Changes to a minibinder against an AsnC family transcriptional regulator

The target was a bacterial AsnC family transcriptional regulator.

Target sequence: MNNIDTQILRVLNEPKFRARTIGGIAKELGITRRIIVHRLQRSKALNQQVKIYPFRSKTGDVMIISRERFDKTATIKERFVDAFATKRAEIK

Starting binder sequence: SEEELFEWFLEAFRRAGAQVGLTDPEKVRRIAREIFDKVMRRIESSGSKDISAENRRDALRIMREEYGVENAELLYDLISEFLRQQ

This is the structural model for those sequences.
């Protein structure tokens, strides 16, 4: 994993937010959305550490969560939607 | 509780059903219950495995073969969309 991937994971593991939109990650790191999207599309190591969150943001945007946080803390509702909903991941 | 979760799932099912013409409340509840119970059993037995493809396959089979739902894939996708809106 490169330095950008590590910073993405650090942002995702902050306790203040359950999950983050791509735009939210980009804003906190001071880099473009395009860089975040590129890493999510290209880095196998990053994708082993993160997943698409089952729910969308209030504005309908895709959110990302660390796999460790999801595995340790997912509620039954989160697990149900994750298990039911179509897994067409569209990282844009 | 599990019954509260079912009622939440059923509401998404009702909304999606209305859009594809599946509006009989007894039929809708019966289909939703069968699918819900099957998904819950698989969550309990599978831990953290990704089981969404198996659940989709089973739900579509139930909808089509047991209940004759014509637009099963659209219905499933609409239910999924409504569930994601939390």
């Amino acid at each position: 994993m490169n330095n950008i991937d590590t910073q993405i994971l650090r942002v995702l593991n902050e306790p203040k937010f359950r999950a983050r939109t791509i735009g939210g990650i980009a804003k906190e790191l001071g880099i473009t959305r395009r860089i975040i999207v590129h890493r999510l599309q290209r880095s196998k190591a990053l994708n082993q550490q993160v997943k698409i969150y089952p729910f969308r943001s209030k504005t309908g945007d895709v959110m990302i969560i660390s796999r460790e946080r999801f595995d340790k803390t997912a509620t039954i509702k989160e697990r149900f939607v994750d298990a039911f909903a179509t897994k067409r991941a569209e990282i844009k | 509780s599990e019954e509260e979760l079912f009622e939440w799932f059923l509401e998404a099912f009702r909304r999606a059903g209305a859009q594809v013409g599946l509006t009989d409340p007894e039929k809708v509840r019966r289909i939703a219950r069968e699918i819900f119970d099957k998904v819950m059993r698989r969550i309990e037995s599978s831990g953290s495995k990704d089981i969404s493809a198996e659940n989709r396959r089973d739900a579509l089979r139930i909808m089509r073969e047991e209940y004759g739902v014509e637009n099963a894939e659209l219905l499933y996708d609409l239910i999924s969309e409504f569930l994601r809106q939390q």

All structures and effects described here were computed, not measured, with each outcome drawn from a comparison of predicted interfaces.

1. The first variant was F9Y, in the binder's first helix, where the phenylalanine lay against target F80 and F84. The change was predicted to be neutral, so the starting design remained the running best. Tyrosine touched the same two rings, presumably because it kept the flat aromatic face, although binder M40 lost contact with target F80 and binder R56 lost its hydrogen bond to target T86.

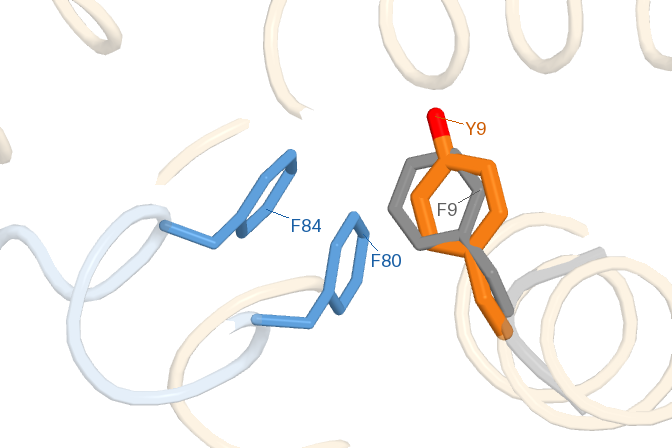
F9Y beside target F80 and F84, with the old side chain in gray, the new one in orange and the target's residues in blue. In every panel, a dashed line is a polar contact in that particular model; only those that persist from model to model count as bonds in the text.

2. Next came L83F in the fourth helix, replacing a leucine that rested on target V81 and F84. Predicted affinity decreased, and the leucine stayed. The phenylalanine kept those contacts and also reached target F80, while the bond from binder R56 to target T86 disappeared. A rigid ring may have been too bulky here, despite touching more of the target.

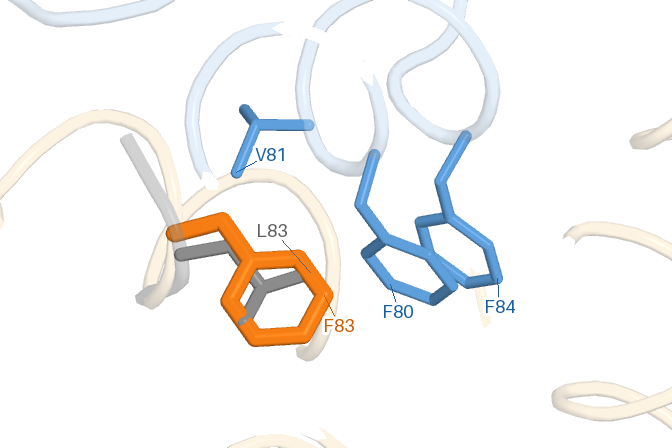
L83F with target F80, V81 and F84.

3. L83I exchanged the same leucine, on target V81 and F84, for its isomer. The modelled interaction was about as strong as before, and the change was not adopted. Isoleucine held both contacts and added target A85, while binder W8 reached target F80. The site seemed to suit a medium-sized aliphatic side chain of either shape.

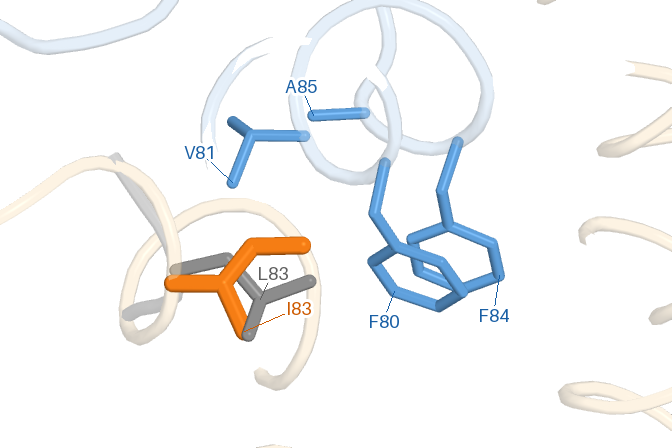
L83I with target F80, V81, F84 and A85.

4. In F36L/D50E, the second-helix phenylalanine had leaned on target F80, and the loop aspartate had no lasting partner. Predicted affinity increased, and this variant became the running best. L36 still touched target F80, and E50 formed a salt bridge with target R67, plausibly thanks to its longer reach. Binder S52 and R84 gained hydrogen bonds to the backbone of target T86 and A85, respectively, although binder M40 and I43 let go of target F80. Neither change could be credited alone.

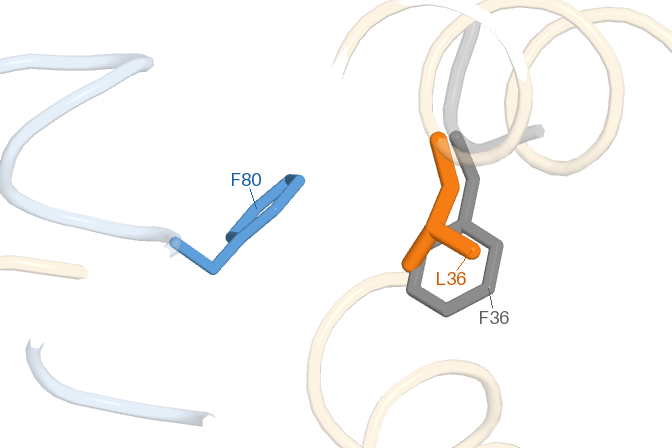
F36L next to target F80.

5. R41E/I79V reversed a second-helix charge that had no regular contact with the target and trimmed a fourth-helix isoleucine lying on target F84. The pair was predicted to be neutral and was not kept. E41 likewise found no partner, and valine still met target F84, so the smaller branched side chain was apparently enough.

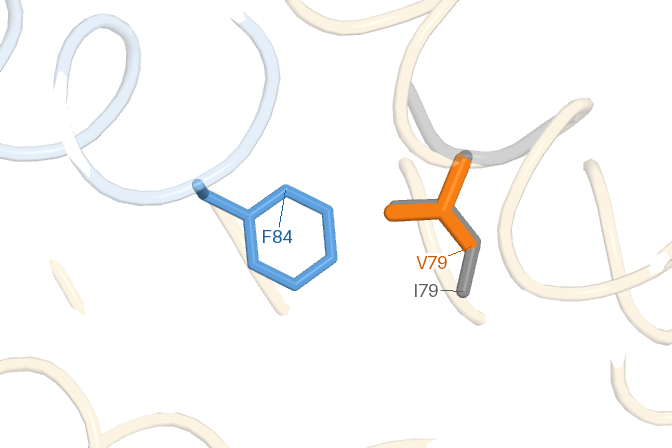
I79V next to target F84.

6. I35F/Y76I altered two residues that touched target F84: I35 from the second helix, and Y76 from the fourth, which also hydrogen-bonded to its backbone. The modelled interaction got weaker, and the running best stood. F35 only grazed target F84, and the new isoleucine touched target T86 instead. The E50 salt bridge and the S52 hydrogen bond also vanished from the binder. Losing the tyrosine's ring and hydroxyl was a likely cost, though I35F may have contributed.

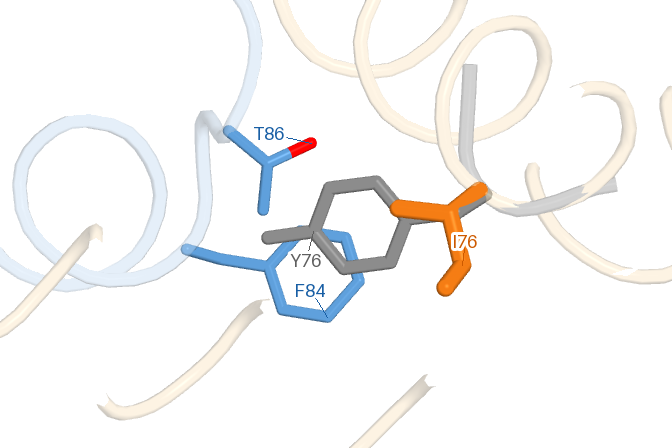
Y76I with target F84 and T86.

7. E2D/Y76W shortened a first-helix glutamate that brushed target I76 and replaced the tyrosine that stacked against target F84 and bonded to its backbone. This combination was predicted to be deleterious and was set aside. D2 had no stable contact, while tryptophan still lay on target F84 but made no hydrogen bond. The E50 salt bridge was lost too. An aromatic ring alone may not have sufficed at binder position 76, although E2D was not tested separately.

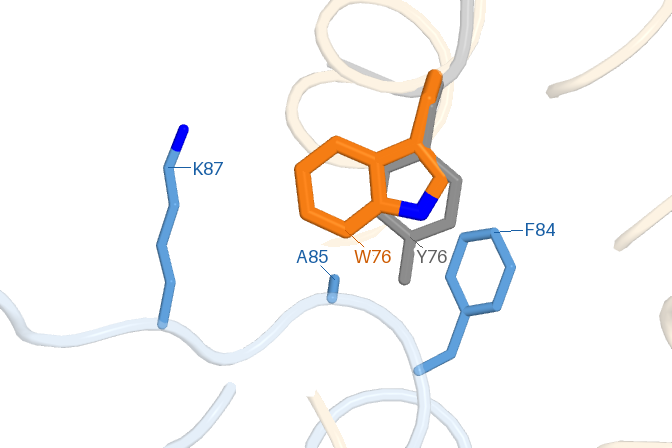
Y76W with target F84, A85 and K87.

8. W8G/S80I removed a first-helix tryptophan that spanned target F55, K77 and V81, and enlarged a fourth-helix serine next to target A85. Predicted affinity decreased sharply, and both changes were discarded. Glycine kept none of the tryptophan's contacts. I80 touched target F84 and A85, but binder I79 lost its hold on target F84. Stripping out a broad hydrophobic surface, with a residue that also destabilizes helices, probably did much of the damage; crowding by the isoleucine could have added to it.

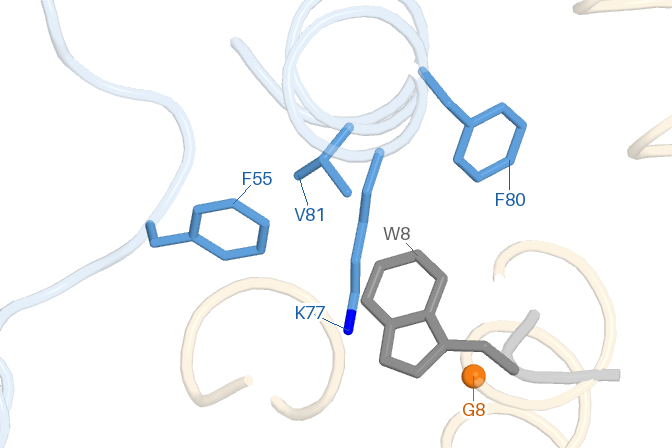
W8G with target F55, K77, F80 and V81.

9. E50D/N55W returned the glutamate paired with target R67 to aspartate and replaced a third-helix asparagine that hydrogen-bonded to the backbone of target A83. The modelled interaction weakened, leaving the running best in place. D50 had no lasting partner, and W55 lay on target F84 without the asparagine's bond. The added hydrophobic contact apparently did not repay the lost polar ones, though the two changes could not be separated.

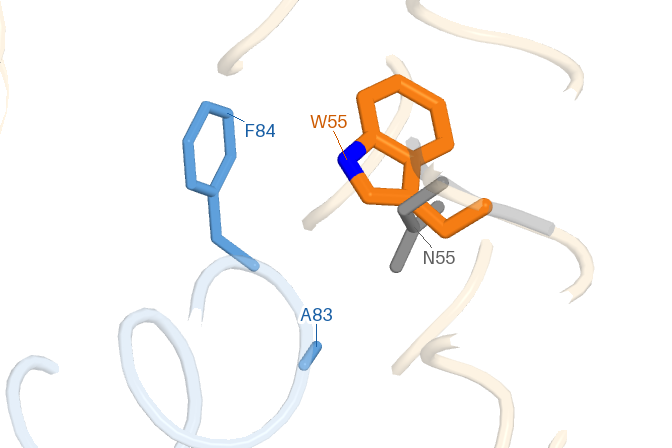
N55W with target A83 and F84.

10. I51V/S80Y shrank a loop isoleucine resting on target A83 and put a ring in place of the serine beside target A85. Predicted affinity fell, so neither was carried forward. Valine scarcely reached target A83. Y80 spread over target V81, F84 and A85, but binder L83 lost target V81 and binder I35 lost target F84. The tyrosine may have displaced its neighbours, and the shorter valine may have loosened the loop's grip.

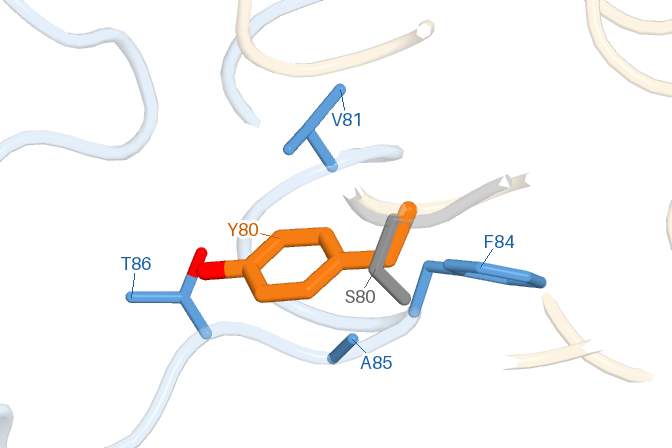
S80Y with target V81, F84, A85 and T86.

11. V20K/K27E changed a valine in the first helix and a lysine in the second, neither in steady contact with the target. The variant was predicted to be strongly deleterious and was dropped. It could not be placed on the target with any confidence, so contacts offered no explanation. One possibility was that the new charges disturbed the binder's own fold.

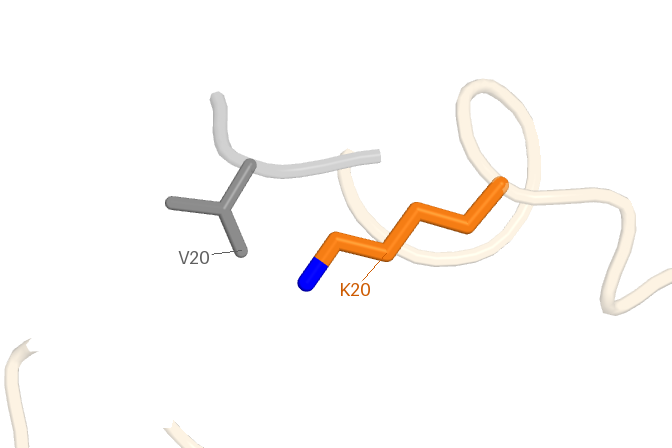
V20K, with the variant laid onto the earlier design's pose and no target residue near enough to draw.

12. L36I changed the branching of the leucine that sat on target F80. Predicted affinity hardly moved, and leucine was retained. Isoleucine touched the same ring, which binder W8 now reached as well, suggesting that the exact shape mattered little here.

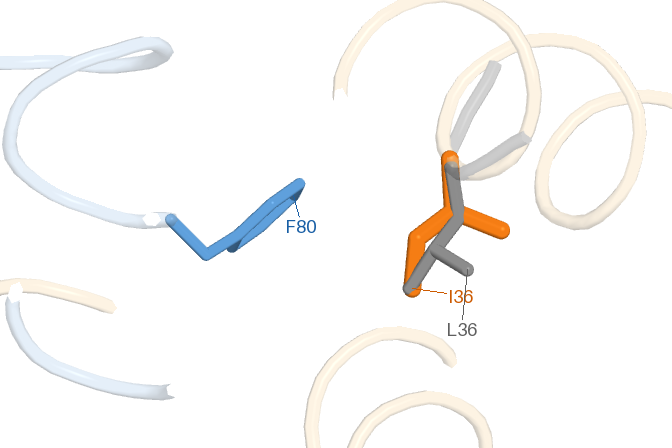
L36I next to target F80.

13. F9Y was then tried on the running best, which carried F36L/D50E, again replacing the phenylalanine against target F80 and F84. The modelled interaction got stronger, and the variant became the new running best. Tyrosine kept the same partners, and the gains lay elsewhere: binder S80 met target F84, and binder R84 hydrogen-bonded to the backbone of target Y53 and P54. Since F9Y had been neutral in the starting design, its benefit seemed to depend on the earlier changes, perhaps through a small shift in how the helices sat.

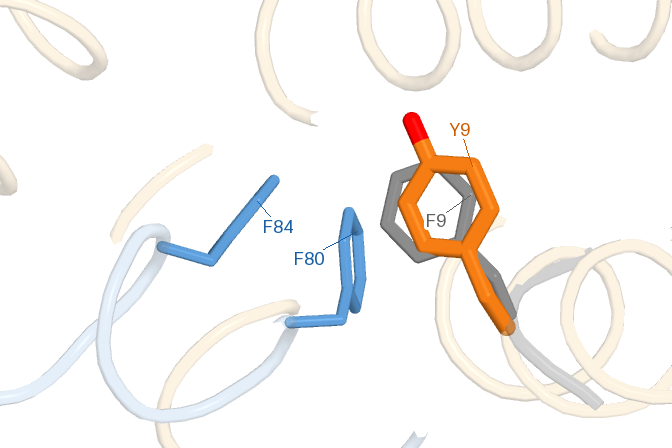
F9Y with target F80 and F84.

14. S52D/Y76P replaced the third-helix serine bonded to the backbone of target T86 and the tyrosine that gripped target F84 by ring and hydrogen bond. There was a large decrease in predicted affinity, and the running best was unchanged. D52 touched target A83 and F84, with a backbone hydrogen bond to the former, while proline barely met target F84. Binder Y9 and S80 lost that ring too. Proline probably distorted the fourth helix as well as removing the tyrosine's contacts, though the aspartate may have shared the blame.

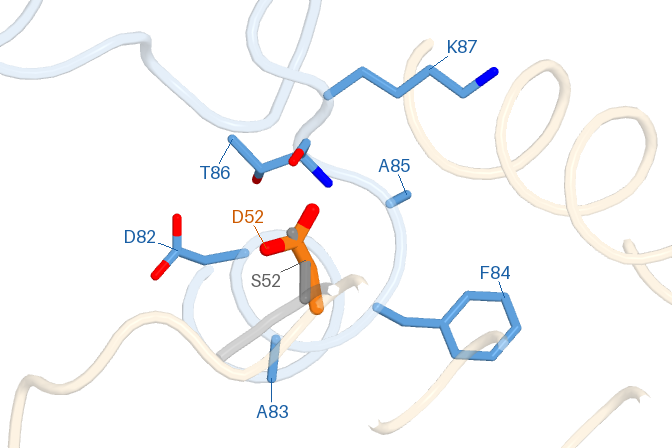
S52D with target residues D82 through K87.

15. R84E reversed a charge near the end of the fourth helix. The arginine had hydrogen-bonded to the backbone of target Y53 and P54, paired with target E90, and touched target A85 and the like-charged target R56. The modelled interaction got weaker, and arginine stayed. Glutamate did form a salt bridge with target R56 and kept the backbone bond to it, but lost target Y53, P54 and E90. Binder E50 also lost its salt bridge, by now with target R88, and binder S52 its hydrogen bond. The arginine's long, hydrogen-donating side chain seemed worth more than relief of the nearby repulsion.

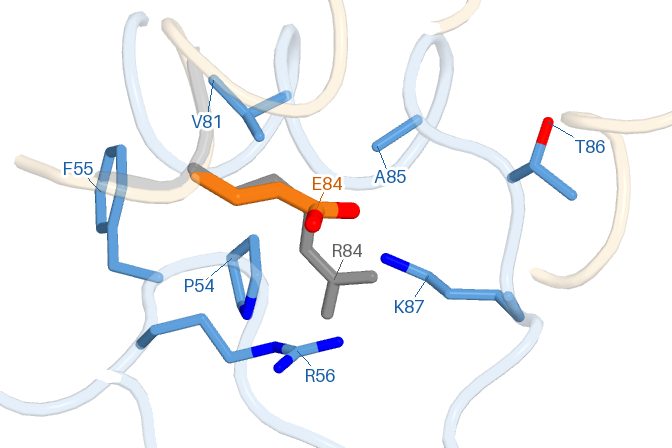
R84E with target P54, F55, R56, V81, A85, T86 and K87.

16. S52E/R84E combined that replacement of the arginine bonded to target Y53, P54 and E90 with a change to the serine bonded to target T86. Predicted affinity dropped steeply, and the variant was not kept. E84 behaved as before, while E52 only skimmed target D82, A83 and T86. The decrease exceeded that for R84E alone, suggesting an extra cost from S52E, perhaps from placing a longer, acidic side chain near target D82.

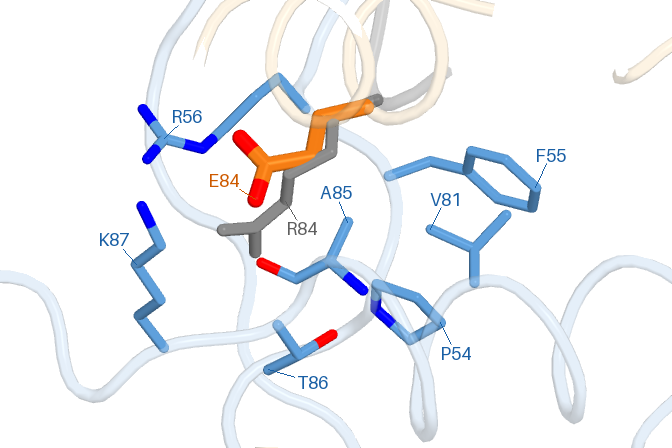
R84E, in the variant that also carried S52E, with target P54, F55, R56, V81, A85, T86 and K87.

17. L36M put a more flexible side chain in place of the leucine on target F80. It was predicted to be neutral and was not adopted. Methionine kept the contact, as isoleucine had. The bridge from binder E50 to target R88 disappeared with no clear penalty, so that pairing may not have been essential.

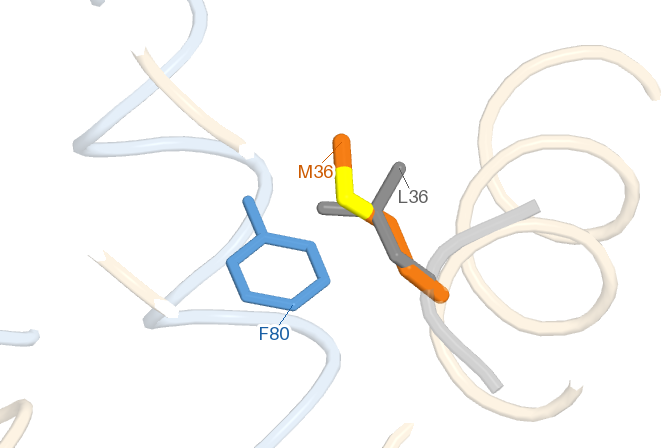
L36M next to target F80.

The best design overall was variant 13, carrying F9Y/F36L/D50E. It had a confidently modelled interface and higher predicted affinity than the starting design.

Final binder sequence: SEEELFEWYLEAFRRAGAQVGLTDPEKVRRIAREILDKVMRRIESSGSKEISAENRRDALRIMREEYGVENAELLYDLISEFLRQQ

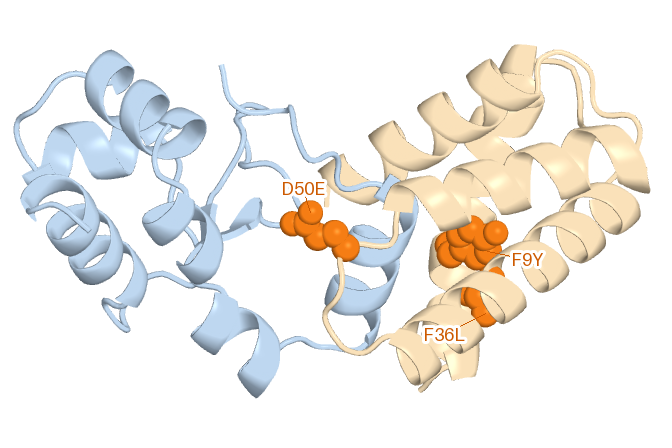
The whole final complex, with the target in pale blue, the binder in pale orange and the side chains that differ from the start as orange spheres.

The predictions favored a hydrophobic face fitted around the target helix bearing I76, F80, V81, A83 and F84. On the binder, L5, V39, M40 and an aromatic residue at position 9 covered target F80, with tyrosine preferred at 9 once F36L/D50E was present. W8 spanned target F55, K77 and V81, and I51 rested on target A83. Medium-sized, non-aromatic side chains served at the remaining packing sites: leucine, isoleucine or methionine at binder position 36, isoleucine or valine at 79, and leucine or isoleucine at 83.

Around that face, the predictions favored hydrogen bonds to the target's backbone, from binder S52 to T86, N55 to A83, Y76 to F84, and R84 to Y53 and P54, along with a glutamate at binder position 50 within reach of a target arginine. They disfavored phenylalanine at binder position 83 and glutamate at 84. From combined changes, and so less certainly, they also argued against removing W8, N55 or Y76, adding bulk at binder position 80, placing an acid at 52, or making the V20K/K27E pair away from the interface.